Designing an antibody against DNA polymerase III subunit chi

The target is DNA polymerase III subunit chi: MTSASEPTRIDFHSNVSDPIHYACRLIRKARAANCRLVVYHPEAALLQQLSHALWTLDDSAFLPHVMADDPCAPQTPVIFCQRELQLSPHFELLLNLSSSAPPQFGLFGRMIEIVPSTAQATALGRERYRGYQQQGFALFHHVAN

We start from this antibody Fv, numbered sequentially along each chain: VH: QVQLQESGAEVMKPGASVKISCKATGYSITDYNIEWVKQRPGHGLEWIGEINIAFDITYYNEKFKGKATFTADTSSNTAYMQLSSLTSEDSAVYYCARREGTLLYWGQGTTLTVSS VL: DIELTQSPATLSVTPGDSVSLSCRASQSIFSRLHWYQQKSHESPRLLIKYANELVSGIPSRFSGSGSGTDFTLSINSVETEDFGMYFCQQSSGSTYTFGGGTKLEIK

In silico complex, binder last:
Amino acid sequence: MTSASEPTRIDFHSNVSDPIHYACRLIRKARAANCRLVVYHPEAALLQQLSHALWTLDDSAFLPHVMADDPCAPQTPVIFCQRELQLSPHFELLLNLSSSAPPQFGLFGRMIEIVPSTAQATALGRERYRGYQQQGFALFHHVAN
Amino acid sequence: QVQLQESGAEVMKPGASVKISCKATGYSITDYNIEWVKQRPGHGLEWIGEINIAFDITYYNEKFKGKATFTADTSSNTAYMQLSSLTSEDSAVYYCARREGTLLYWGQGTTLTVSS
Amino acid sequence: DIELTQSPATLSVTPGDSVSLSCRASQSIFSRLHWYQQKSHESPRLLIKYANELVSGIPSRFSGSGSGTDFTLSINSVETEDFGMYFCQQSSGSTYTFGGGTKLEIK
Repeated sequence: MTSASEPTRIDFHSNVSDPIHYACRLIRKARAANCRLVVYHPEAALLQQLSHALWTLDDSAFLPHVMADDPCAPQTPVIFCQRELQLSPHFELLLNLSSSAPPQFGLFGRMIEIVPSTAQATALGRERYRGYQQQGFALFHHVAN
Repeated sequence: QVQLQESGAEVMKPGASVKISCKATGYSITDYNIEWVKQRPGHGLEWIGEINIAFDITYYNEKFKGKATFTADTSSNTAYMQLSSLTSEDSAVYYCARREGTLLYWGQGTTLTVSS
Repeated sequence: DIELTQSPATLSVTPGDSVSLSCRASQSIFSRLHWYQQKSHESPRLLIKYANELVSGIPSRFSGSGSGTDFTLSINSVETEDFGMYFCQQSSGSTYTFGGGTKLEIK
């Protein structure tokens, strides 16, 4: 990123029982606010589940999304990314669906950490939260209901 | 309506310990971080640290490590701060505050007086 | 740690005067600076967030400006209820810092 960079703001959304549908709601909200975003997960299968859920939303507006390596990515507001976040066309918002800190997440203005409600996911999310805090990032926490 | 009610004023002797309570009504204390702040006359406001109850994480200003300890009891919806090895420099008003983004919802404050 | 220096320490004015209070950060905090008012025997009250965003319910005579390291709180036509302490607070990282405060008192 070539602009003077404000440190990434990190928002945790914990106790998420259905991460795919939760991500769909967050994507819809971000797009209603004209925010372009990247969704990160290293496993293609999970991103395919999310794509399917987005296409089957009952009352949703059209939510175009493509993989980061698609030729249409620069013109597409929602990007799915498995690797190399630095090659993404957008750096406004990052949704982390994975259980680890996305490499180079600091390129983004904001990152949302989606933490499933299982004990294992919560423990991994807690470790990431602590790590980000030790690195000096501003952290916000929302407990999903 | 969201409210934070702190325990009443305390008068303590040097070397003692005290535990200040911060009871929340109108929301669950697991939903937001609780900040603790010290205010001495003429010294402004000092951030002591915070507790993230959902993740069970405490984070302290270096100045207060070893002095302050944060705990919470979710069944009573109450956060606590214990101050140990009290000295006259610990005489102050202590606030708890719920943090929602940048917005703080403050308790009424607890006055602690440490005197021999 | 990020230090916040407020000036002046005390500002004596007559109701109706307009005033400006300064807060200077030891390093850039971008716009992540907030202003609080504290009246005697009360908890602090948030006036301005993110340098210039007036909090709902706060009178429009209050305004904030600045970014980076230099920030100003302005009060247009001070009213008797405005006397008290004013603190700036930064939230750019994982620790929080308050300035030393400016006392606004009647002349």

Every structure and binding effect here is a model's prediction, and none is an experimental result.

We begin with light S91N, in CDR-L3, which is predicted to be harmful. The serine only grazes target A138, and the asparagine finds no lasting partner. Heavy T102 and light F30 pick up contacts with target F140 and A4, but light R32 loses its hydrogen bond to the backbone of target P7. Perhaps the larger side chain nudges its neighbours. We keep the serine.

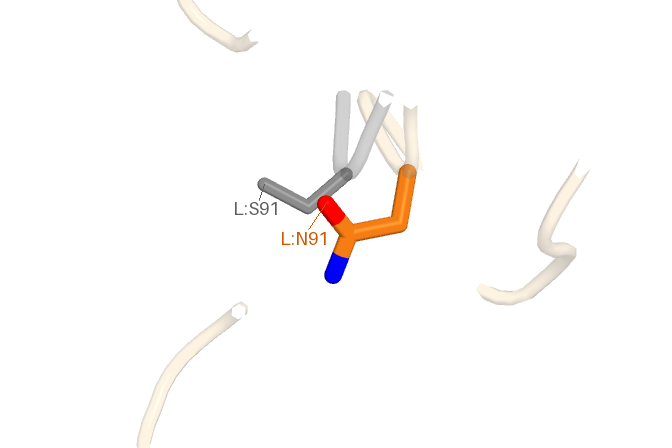
Light S91N, with the old side chain gray and the new one orange; target residues, blue in these close-ups, are too distant to appear here. These views use one predicted model apiece and draw its polar contacts as dashes; the text goes by what most predictions agree on, which may be fewer bonds.

Next is light S94R, in the same loop, and the modelled interface deteriorates sharply. The serine nestles against target Q133 and G136 and hydrogen bonds to both backbones. Arginine keeps only the packing against Q133, and heavy E50 loses its hydrogen bond to that residue too. A long side chain seems ill suited to so close an approach.

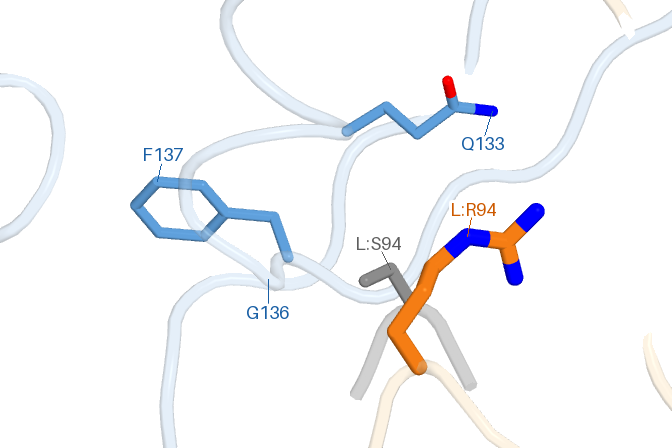
Light S94R with target Q133, G136 and F137.

Heavy A54T, in CDR-H2, is predicted to be harmless, though no help. Alanine brushes target H141 and V143, while threonine rests properly against H141. Heavy N52 gains contact with target Y129, but heavy F55 slips off target S14. The changes appear to cancel, and alanine stays.

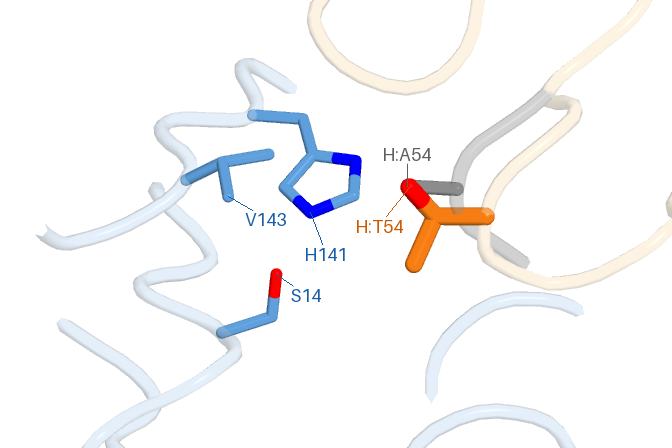
Heavy A54T with target S14, H141 and V143.

With heavy N33G, in CDR-H1, predicted binding is much weaker. The asparagine hydrogen bonds to target Y129, and with glycine the model cannot place the antibody reliably. Losing that bond and loosening the backbone could both contribute.

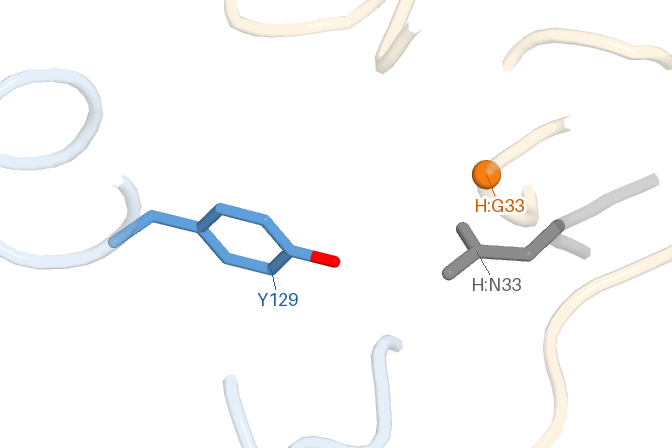
Heavy N33G with target Y129.

Light F30L, in CDR-L1, scores far below the working design. The phenylalanine lies along S5, E6 and P7, near the target's N-terminus, and the leucine variant has no dependable binding position. Leucine is hydrophobic too, so the broad, flat ring may be what matters.

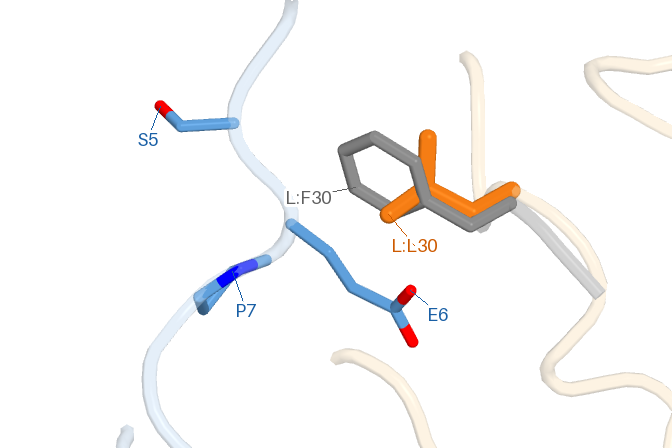
Light F30L, laid onto the earlier design's pose, with target S5, E6 and P7.

Back in CDR-H2, heavy D56S is predicted to destabilize the complex severely. The aspartate hydrogen bonds to target R126 through its own backbone, and with serine the docking becomes uncertain. Serine has the same backbone atoms, so that bond alone does not explain the result.

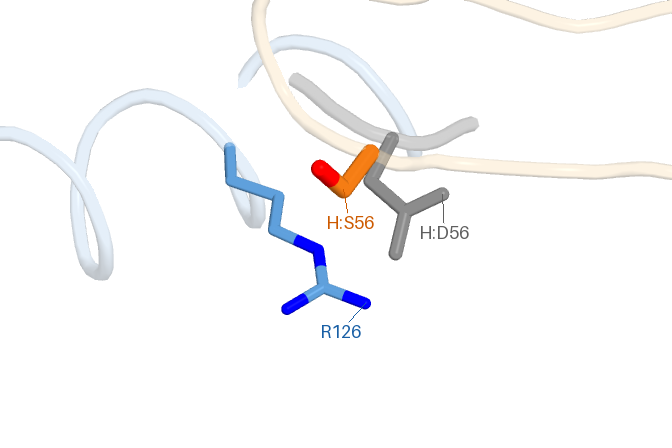
Heavy D56S with target R126.

At the same position, heavy D56G also scores far below the working design, again without a trustworthy model of the complex. Both replacements remove a negative charge near target R126. We might infer that aspartate attracts the arginine or holds the loop in shape. It stays.

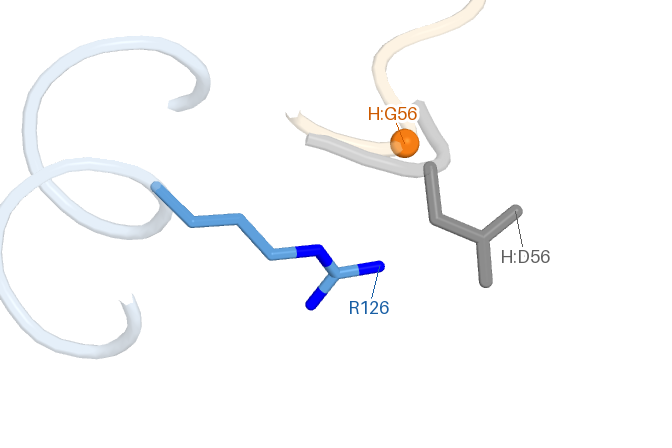
Heavy D56G, laid onto the earlier design's pose, with target R126.

The next round tries light F30S, and predicted binding is far weaker. The model cannot settle on a placement. A small polar side chain offers little to replace the ring's cover over target S5, E6 and P7, which fits what we saw with leucine.

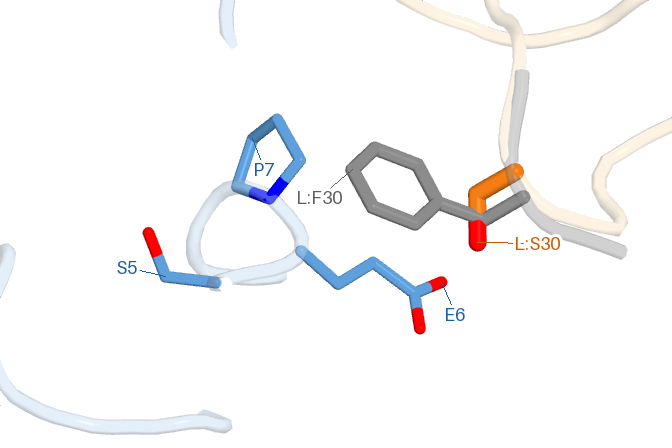
Light F30S, laid onto the earlier design's pose, with target S5, E6 and P7.

With light F30W, the modelled interface improves. Tryptophan preserves the contacts with target S5, E6 and P7 and adds a hydrogen bond to the backbone of target A4. Its indole offers a wider face and an NH donor, a plausible match for this loop. This variant becomes the working design.

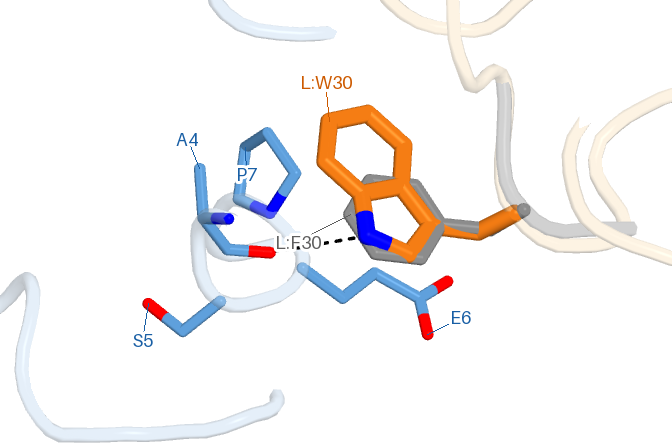
Light F30W with target A4, S5, E6 and P7.

Light S91L is predicted to be very harmful. Leucine gives up the serine's faint touch on target A138 and makes no stable contact itself. Nearby, light S94 loses both its packing and its backbone hydrogen bond with target G136. As with asparagine, added bulk seems to disturb other binder residues, so serine remains.

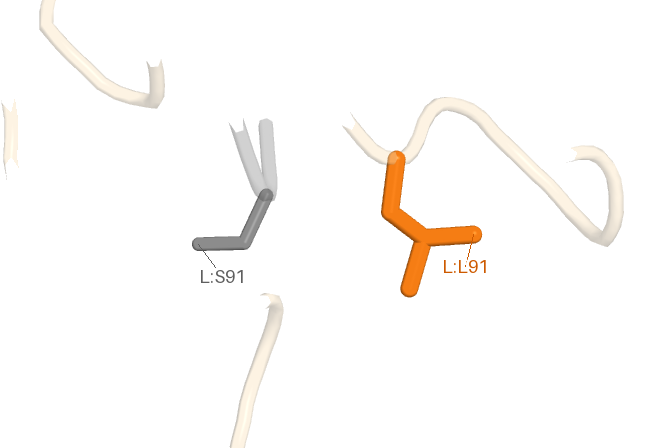
Light S91L, with no target residue near enough to be drawn.

Heavy T102I, in CDR-H3, scores level with the working design. Threonine just reaches target F140, and isoleucine sits more fully against the ring. That is a natural hydrophobic pairing, but it brings no clear predicted gain, and we keep threonine.

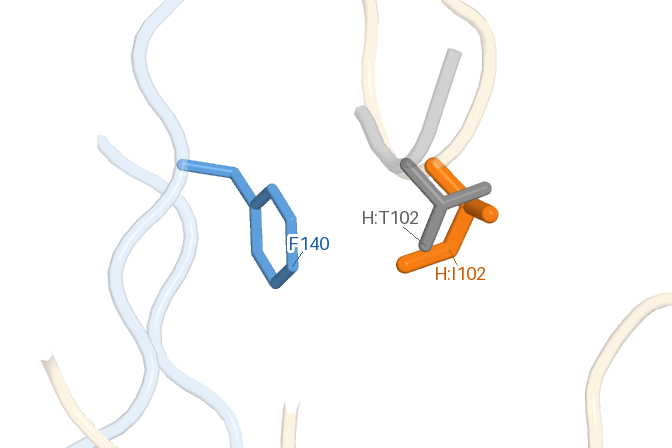
Heavy T102I with target F140.

Light W30Y scores below the working design. Tyrosine lies along target A4 through P7 and hydrogen bonds to the backbone of S5 instead of A4. The contacts look comparable and do not readily explain the drop, though the larger indole may simply fit better. Tryptophan stays.

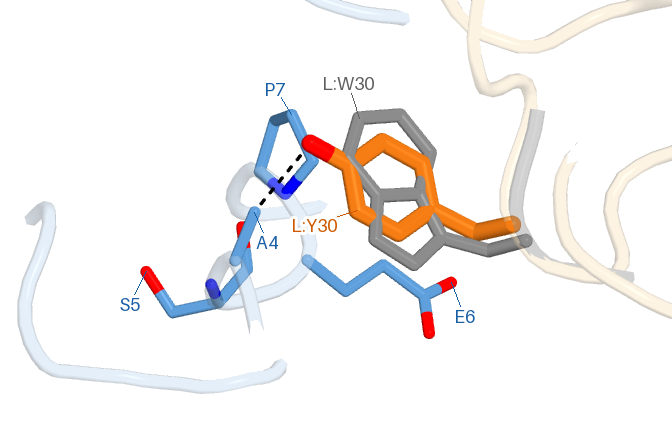
Light W30Y with target A4, S5, E6 and P7.

Heavy A54Y is predicted to stabilize the complex. Where alanine only skimmed target H141 and V143, tyrosine lies against both, reaches S14, N15 and T122, and hydrogen bonds to the backbone of N15. The neighbouring shifts at heavy N52 and F55 are those we saw with threonine, so the benefit probably comes from tyrosine's own reach and hydrogen bond. We carry it into the working design.

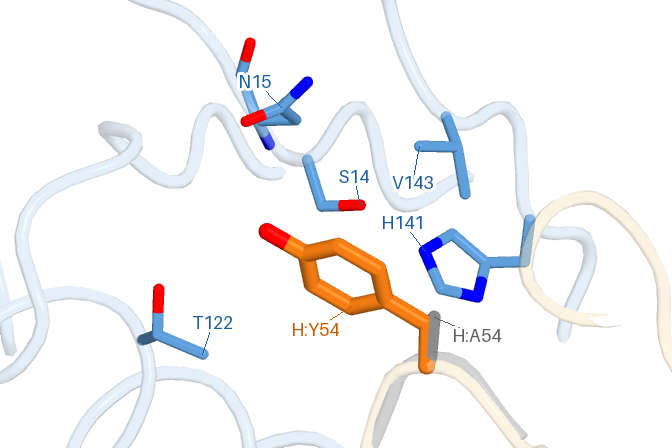
Heavy A54Y with target S14, N15, T122, H141 and V143.

Heavy N52I, also in CDR-H2, leaves predicted binding about the same. Isoleucine keeps the packing against target Y129 but cannot make the asparagine's hydrogen bonds to Y129 and H141. Heavy N33 now bonds to H141, and heavy F55 regains target S14, which may compensate. We retain asparagine.

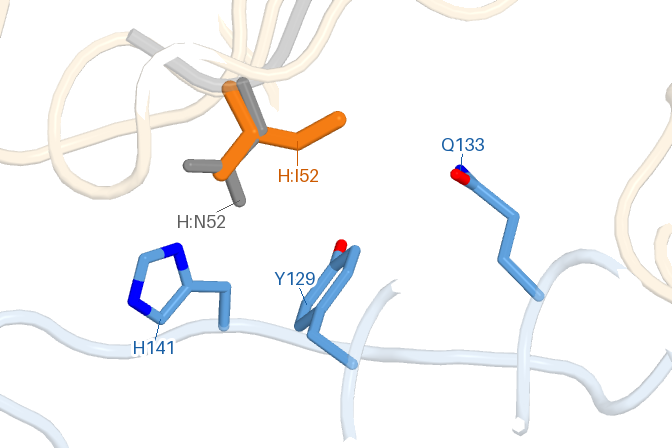
Heavy N52I with target Y129, Q133 and H141.

With heavy E50L, the modelled interface deteriorates. Glutamate hydrogen bonds to target Q133, whereas leucine hardly reaches it, and light S94 loses its hold on Q133 as well. New contacts from heavy D31, heavy R99 and light Y96, to target V143, F140 and L139 respectively, do not make up the difference. Q133 appears to want a polar partner, and glutamate stays.

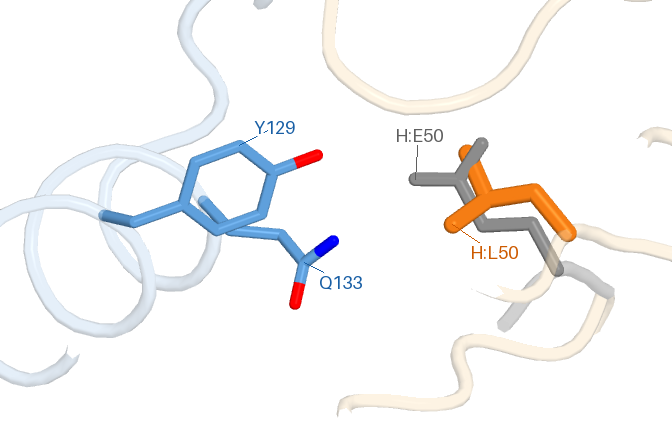
Heavy E50L with target Y129 and Q133.

The best design therefore combines light F30W and heavy A54Y. It scores far above the start, with a confidently predicted interface, and its sequence is: VH: QVQLQESGAEVMKPGASVKISCKATGYSITDYNIEWVKQRPGHGLEWIGEINIYFDITYYNEKFKGKATFTADTSSNTAYMQLSSLTSEDSAVYYCARREGTLLYWGQGTTLTVSS VL: DIELTQSPATLSVTPGDSVSLSCRASQSIWSRLHWYQQKSHESPRLLIKYANELVSGIPSRFSGSGSGTDFTLSINSVETEDFGMYFCQQSSGSTYTFGGGTKLEIK

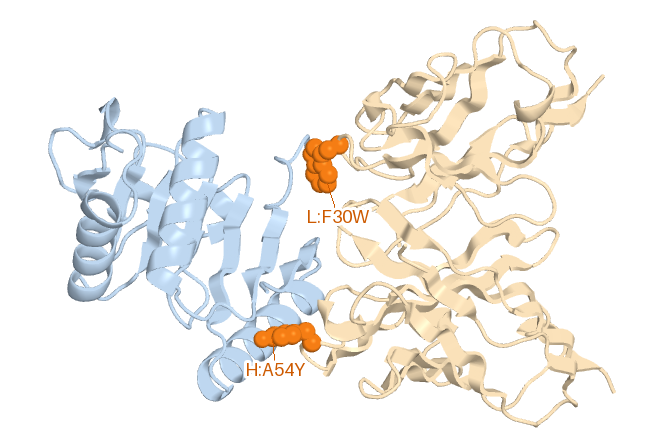
The final complex, with the target pale blue, the binder pale orange and the changed side chains as orange spheres.

So what does this target want? The predictions favor large aromatics that can also hydrogen bond to its backbone: tryptophan at light 30, along target A4 to P7, and tyrosine at heavy 54, between target N15 and H141. They favor keeping heavy N33 for target Y129, heavy E50 for Q133 and heavy D56 beside R126, with small serines at light 91 and 94.

In the model, heavy F55, I57 and Y59 cover the target helix spanning T122 to Q133, heavy R99 bonds to the backbone of target L139, and light R32 forms a salt bridge with target E6, though none of these was edited. Heavy 52 and 102 tolerate isoleucine without predicted benefit. The predictions argue against removing the ring at light 30, enlarging either serine, or stripping the polar side-chain groups from heavy 33, 50 and 56.